# Fitting a nanobody to a greasy patch among charges

How do you cover a small hydrophobic patch when charged groups lie all around it? That is the problem at this site on a response regulator transcription factor from Actinomycetota, where a leucine and an isoleucine sit near a glutamate and several arginines.

The target sequence: MRKRVVAYVPELIDRSKVAAAAEVTFVSNPAELASVDADLVVVDLSRPGVVDVLPQIRARTIGFGRHTQRDILDAARAAGCDEVLVRSDFFPRIRELLS

The starting nanobody (VHH): QVQLQESGGGLVQAGGSLRLSCAASGSLGSFDDLGWYRQAPGKEREQVAGIIDRSSLDYADSVKGRFTISRDNDTVYLQMNSLKPEDTAVYYCAAIKLNAILRGGVYIYWGQGTQVTVSS

The two are predicted to dock like this:
């Protein structure tokens, strides 16, 4: 059974890097993440609605954001995001993280 | 290889409108995503608007309701209404092609940029 990765990443360059790193299904609305059947969920924490949906996500979740958005990163950790990474840690490790 | 060229920038008073155009030297039909980015002095380049997978639209919160991205054949447009001084930036067109056969096959094509300056 192949690993299923679902992502909410609407920024086009970030999206393209995620798509290049793994076979990924994208959703267009963060609310959809509450009902996905996935092994791994990848989210852009900077986008509206993402932190709010985190407690409802049943899969292991990796969120990425900017180091300057400390409040968002802290809120994501408090909401139960399994890994909260700054962009400079996430993108260089993306193939490892999504494998 | 496609080349992208932006036009339509300029100086405009706050509250005004501009329409940016991005002309492609070849077909845009083979690209997965199309978008507009901007970069203000001392800031990182940021996505303003995107057409994702030929149909879904994305807008930065700061421009939602004021800017509209569209496409007509091999030209991408950005209609910018109710302009604010903070919209001042160089605006870049981007076209993104994913090579689904090869992992890591991402091609990003940028235009040369067009300056938009919004005076208060």
């Amino acid at each position: 059974m192949r690993k299923r990765v679902v992502a909410y990443v609407p920024e086009l360059i970030d999206r393209s890097k995620v798509a290049a790193a793994a076979e990924v299904t994208f959703v267009s609305n963060p609310a959809e993440l509450a009902s996905v059947d996935a092994d791994l969920v990848v989210v852009d924490l900077s986008r509206p609605g993402v932190v709010d949906v985190l407690p409802q996500i049943r899969a292991r979740t990796i969120g990425f954001g900017r180091h300057t958005q400390r409040d968002i990163l802290d809120a994501a950790r408090a909401a139960g995001c399994d890994e909260v990474l700054v962009r400079s840690d996430f993108f260089p490790r993306i193939r490892e993280l999504l494998s | 290889q496609v080349q992208l060229q932006e036009s339509g920038g300029g100086l405009v008073q706050a509250g005004g409108s501009l329409r940016l155009s991005c002309a492609a030297s070849g077909s845009l039909g083979s690209f997965d995503d199309l978008g507009w980015y901007r970069q203000a002095p001392g800031k990182e380049r940021e996505q303003v608007a995107g057409i994702i997978d030929r149909s879904s639209l994305d807008y930065a919160d700061s421009v939602k309701g004021r800017f509209t991205i569209s496409r007509d054949n091999d030209t991408v447009y950005l209609q910018m209404n109710s302009l604010k001084p903070e919209d001042t930036a160089v605006y870049y067109c981007a076209a993104i092609k994913l090579n689904a056969i090869l992992r890591g096959g991402v091609y990003i094509y940028w235009g040369q940029g067009t300056q938009v300056t919004v005076s208060s």

Residues are numbered sequentially along each chain, with no antibody numbering scheme. Every structure and binding effect described here is a computational prediction, not a measurement.

At the start, the nanobody's Asp33, Ile52 and Ile96 touch target Leu12, while its Ile96, Ile108 and Trp110 gather around target Ile13. Framework residues Tyr37 and Gln47 hydrogen-bond to the target's backbone, and binder Glu44 and Asp58 form salt bridges with target Arg66 and Arg47, respectively. Each candidate is built on the best design so far, the template, and compared with it.

## 1. G35H and I52K

Introduce G35H with I52K and you get a steep decline in predicted binding. In the template, CDR1's Gly35 grazes target Leu12, and CDR2's Ile52 rests against target Pro10, Leu12 and Arg15. The candidate has no reliable bound structure. Histidine may crowd the leucine, or lysine may repel the arginine, but the two effects cannot be separated.

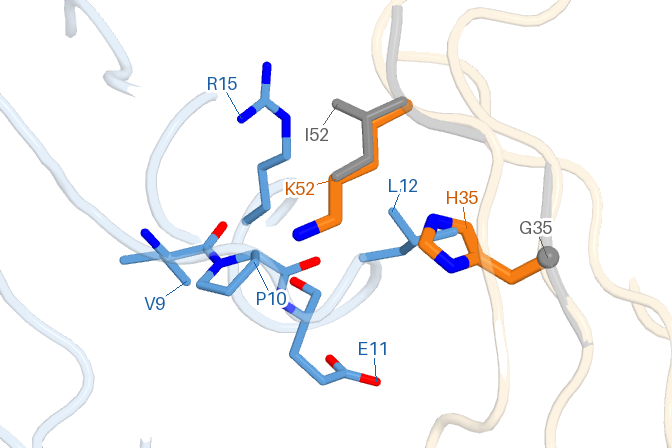
G35H and I52K laid onto the template's pose, with old side chains in gray, new ones in orange and target residues, including Pro10, Leu12 and Arg15, in blue. Dashes in these pictures mark polar contacts in a single prediction; a bond that most other predictions lack is treated as absent in the text.

## 2. D58W

For D58W, the computed result is a large loss relative to the template. CDR2's Asp58 pairs with target Arg47, and with tryptophan there the nanobody cannot be placed confidently. Losing the charge and adding a bulky ring could both contribute.

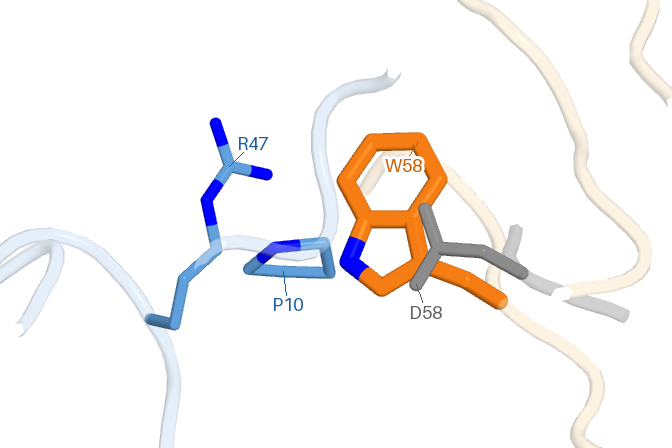
D58W beside target Pro10 and Arg47.

## 3. G35M

When G35M is introduced, the modelled complex is much weaker. No dependable pose emerges, but even glycine at this binder position brushes target Leu12, so methionine probably has nowhere to go.

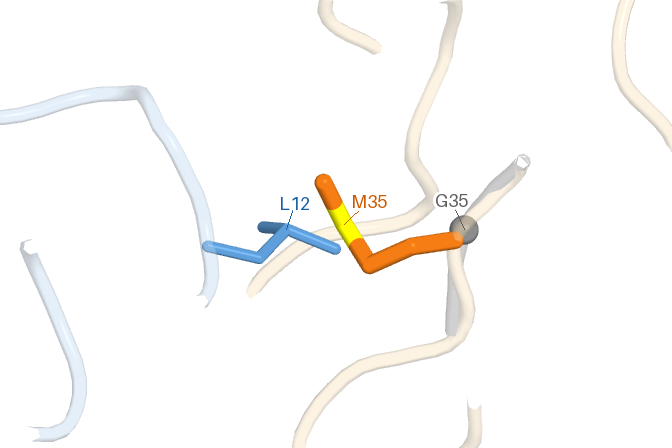
G35M laid onto the template's pose, near target Leu12.

## 4. G35Y

Make the G35Y mutation and predicted binding falls sharply. The binder's light touch on target Leu12 gives way to an uncertain pose. A rigid ring fares as poorly as a flexible chain, which suggests that the trouble is size.

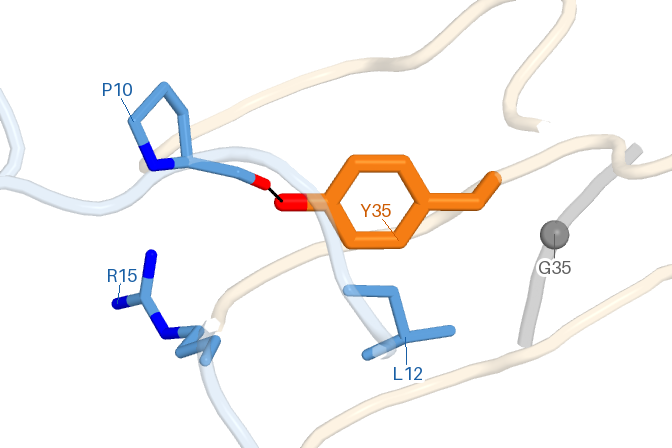
G35Y with target Pro10, Leu12 and Arg15.

## 5. G50S

The G50S candidate shows a loss in predicted binding against the template. CDR2's Gly50 also lies just within reach of target Leu12, and the serine version has no well-defined placement. Even a small side chain may be too much here.

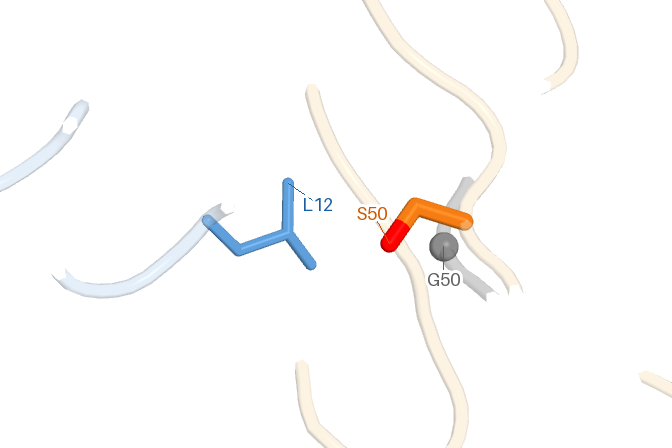
G50S next to target Leu12.

## 6. I108L

With I108L, the complex is predicted to be tighter. CDR3's Ile108 touches target Ile13, and leucine keeps that contact while also reaching target Ser16. Elsewhere, binder Tyr37 gains packing and a backbone hydrogen bond with target Leu12, although binder Gln47 and Ile52 stop packing against that residue and binder Leu98 leaves Ser16.

Moving the side chain's branch outward by one carbon seems to let the whole interface settle differently. This candidate becomes the template.

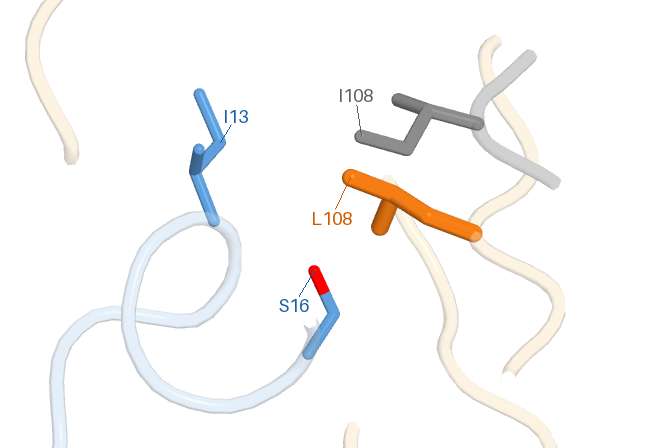
I108L with target Ile13 and Ser16.

## 7. D58Y and I101G

Introduce D58Y alongside I101G and expected binding drops a long way. In the template, binder Asp58 touches target Pro10 and pairs with target Arg47, while CDR3's Ile101 has no lasting contact. The candidate's pose is unresolved. The missing charge is a plausible cause, though glycine could also loosen CDR3.

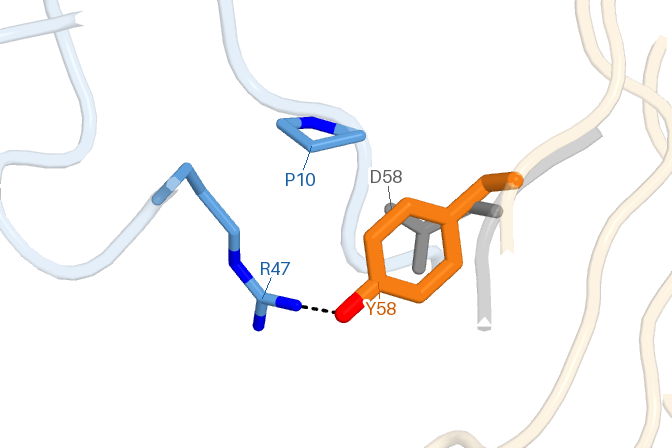
D58Y near target Pro10 and Arg47.

## 8. Y107S

For Y107S, the predicted result is a gain over the template. Neither tyrosine nor serine at this CDR3 position touches the target consistently, so the contacts do not explain it. The mutation joins I108L in the template.

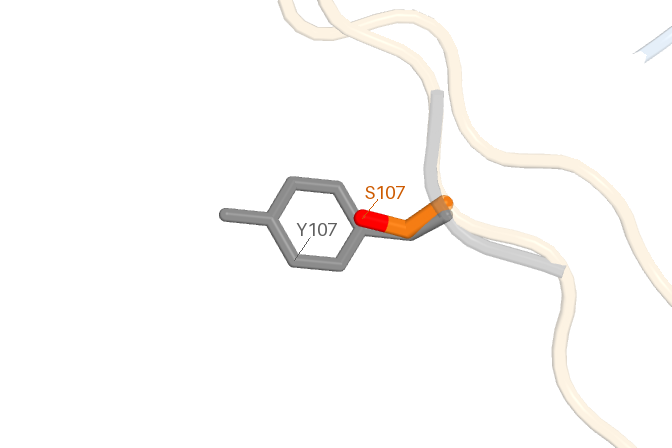
Y107S, with no target residue near enough to draw.

## 9. L34P

When L34P goes in, the computed complex is far weaker. Either residue at this CDR1 position only skims target Leu12, but the neighbours change: binder Asp33 loses its packing against target Leu12 and Arg15, and binder Tyr37 loses its hydrogen bond to the Leu12 backbone. Proline restricts the backbone and lacks an amide hydrogen, so it may distort the strand that positions them.

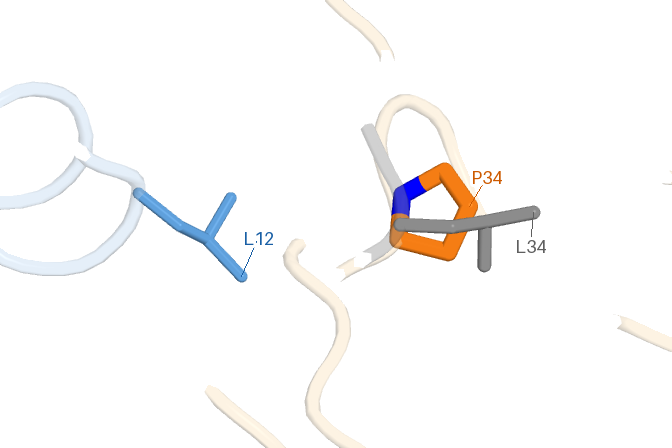
L34P beside target Leu12.

## 10. I52L

Bring in I52L and predicted binding improves. In the current template, binder Ile52 lies against target Pro10 alone, whereas leucine also reaches target Arg15. That arginine gains a salt bridge with binder Asp53 and gives up its packing with binder Asp33. Leucine's shape may help seat the arginine by its charged partner, and I52L is carried forward.

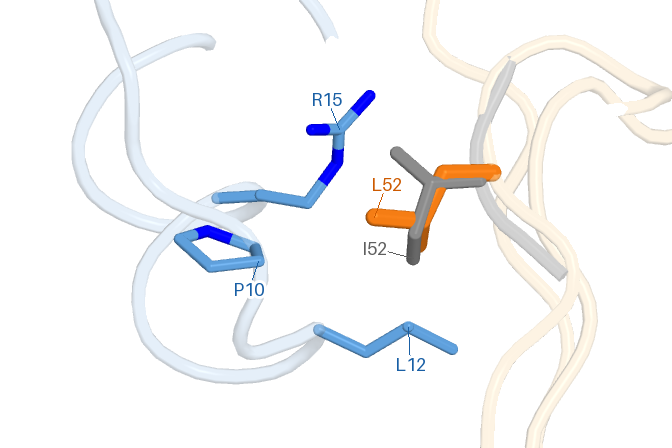
I52L with target Pro10, Leu12 and Arg15.

## 11. L52F

The L52F candidate comes out far below the template in computed binding. Phenylalanine keeps the contacts with target Pro10 and Arg15 and, along with binder Asp53, now touches target Ser28. However, the salt bridges from binder Asp53 and Glu44 disappear, as does binder Gln47's hydrogen bond to the Pro10 backbone. The larger ring appears to buy extra packing by pushing polar partners out of alignment.

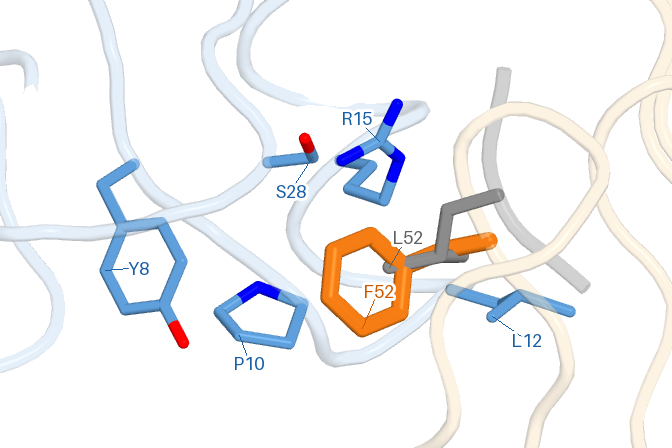
L52F among target Tyr8, Pro10, Leu12, Arg15 and Ser28.

## 12. L52V

With L52V, the modelled complex is weaker. Valine still meets target Pro10 and Arg15, and binder Asp33 regains its contact with that arginine, so the contacts offer no clear reason. The shorter side chain may simply fill the space less well.

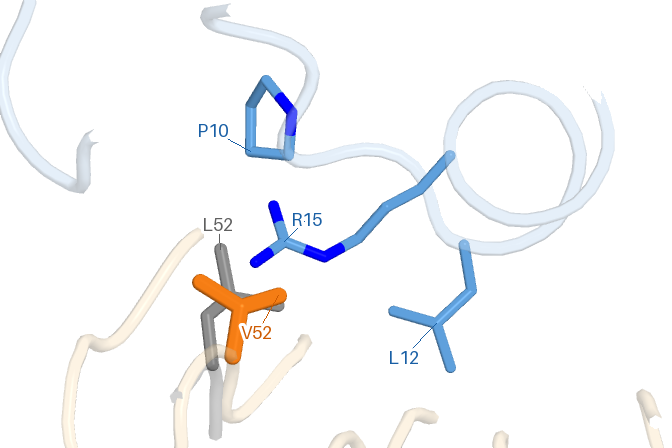
L52V near target Pro10, Leu12 and Arg15.

## 13. D58G

Introduce D58G and you get a large decline in predicted binding. Glycine offers nothing in place of the salt bridge to target Arg47. Binder Gln47 also loses its hydrogen bond to target Pro10, and target Arg15 trades its salt bridge with binder Asp53 for packing with binder Asp33. Since glycine adds no bulk, crowding alone is unlikely to explain this position's sensitivity.

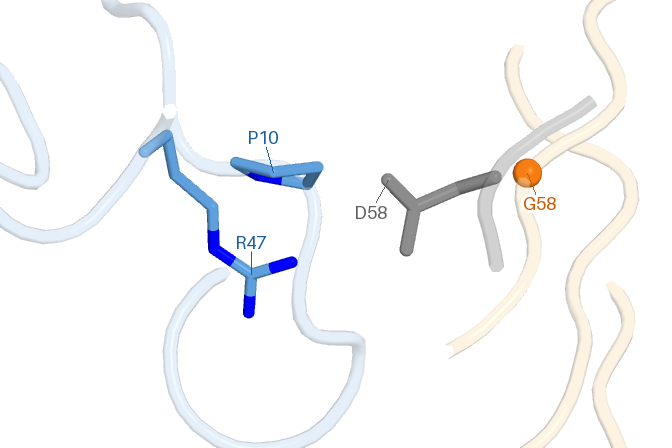
D58G with target Pro10 and Arg47.

## 14. D58F

For D58F, the computed outcome is a heavy loss against the template. Phenylalanine lies against target Pro10 and Arg47 but cannot form aspartate's salt bridge, and the surrounding contacts shift just as they do with glycine. Every replacement tried at binder position 58 removes the negative charge, making that the likeliest common cause.

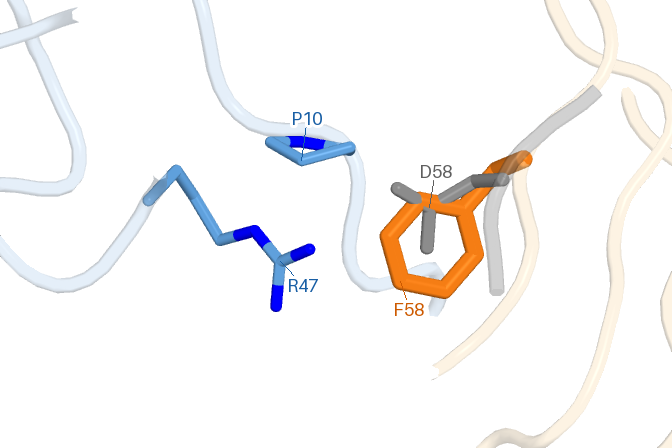
D58F alongside target Pro10 and Arg47.

## 15. S56K

When S56K is introduced, the predicted strength of the complex is about the same. CDR2's Ser56 just brushes target Ser28, and lysine makes fuller contact. Meanwhile, binder Glu44 loses its salt bridge to target Arg66, and binder Leu108 comes away from target Ile13. These changes may offset one another, and the template keeps its serine.

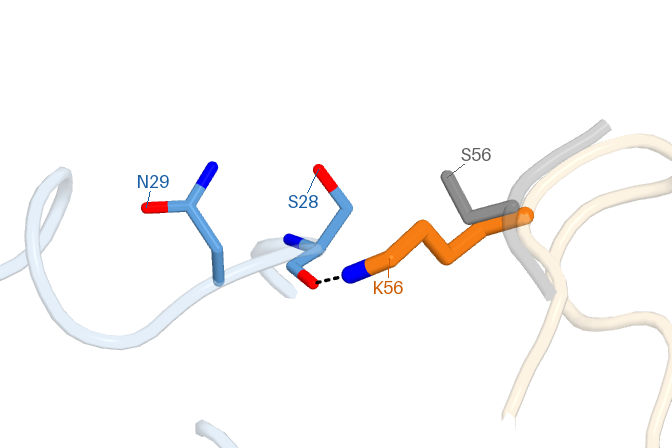
S56K near target Ser28 and Asn29.

## 16. G35F and L98I

Combine G35F with L98I and expected binding falls steeply. In the template, binder Gly35 and Leu98 make only glancing contact with target Leu12 and Ala19, respectively. The candidate gives no trustworthy pose. The single mutations at position 35 cast suspicion on phenylalanine, though this pair alone cannot settle the matter.

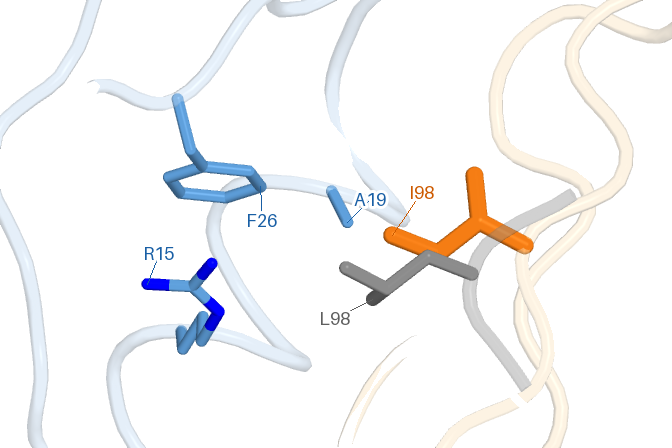
L98I with target Arg15, Ala19 and Phe26.

## 17. D32N and L98I

For D32N with L98I, the result is a gain in predicted binding over the template. CDR1's position 32 makes no persistent contact before or after, and CDR3's position 98 still only grazes target Ala19. The new packing is elsewhere, from binder Asp33 and Ile96 onto target Arg15. The benefit may therefore be indirect, and neither mutation can be credited alone. Both are kept.

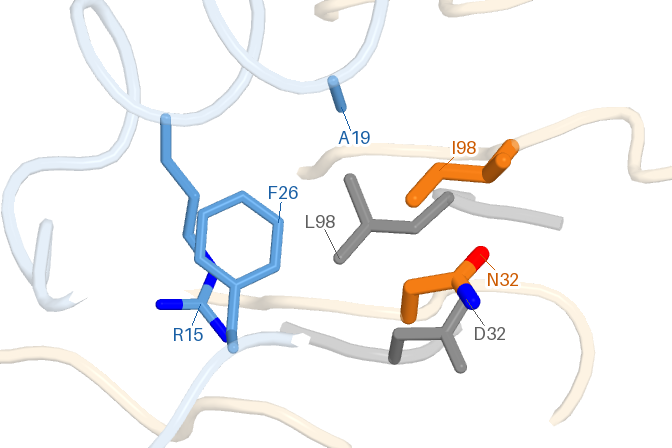
D32N and L98I, with target Arg15, Ala19 and Phe26.

## What this target wants from a binder

The best design is candidate 17, which carries D32N, I52L, L98I, Y107S and I108L. Its interface is modelled with confidence, and it is predicted to bind far better than the starting nanobody.

Its sequence: QVQLQESGGGLVQAGGSLRLSCAASGSLGSFNDLGWYRQAPGKEREQVAGILDRSSLDYADSVKGRFTISRDNDTVYLQMNSLKPEDTAVYYCAAIKINAILRGGVSLYWGQGTQVTVSS

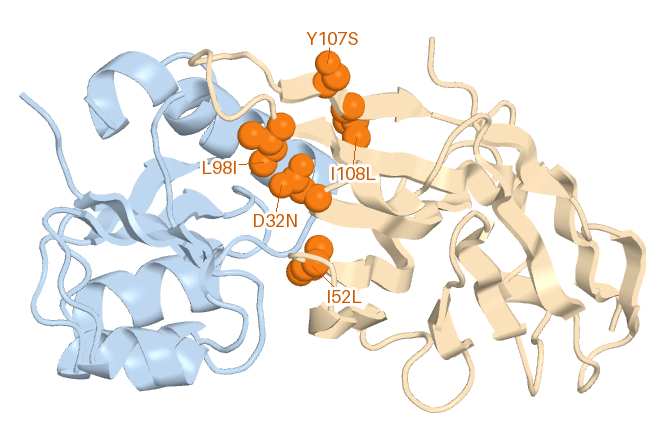
The whole final complex, with the target in pale blue, the binder in pale orange and the side chains that differ from the start as orange spheres.

The predictions favor a close hydrophobic fit at the centre, with binder Ile96 on target Leu12, binder Leu108 and Trp110 on target Ile13, and binder Val106 along the target helix at Ser16, Ala19 and Ala20. Shape counts as well as greasiness: leucine is preferred to isoleucine at binder position 108, and to isoleucine, valine or phenylalanine at 52.

Around that centre, they favor polar partners. Binder Tyr37 and Gln47 hydrogen-bond to the target backbone between Pro10 and Ile13, and Tyr37 also bonds to target Glu11. Acidic binder residues meet the target's arginines: Asp33 and Asp53 at Arg15, Glu44 at Arg66 and, best supported by the mutations, Asp58 at Arg47.

The predictions argue against removing that charge at binder position 58, putting proline at 34 or placing an aromatic ring at 52. They also favor keeping binder Gly35 and Gly50, whose lack of side chains probably leaves target Leu12 the room it needs.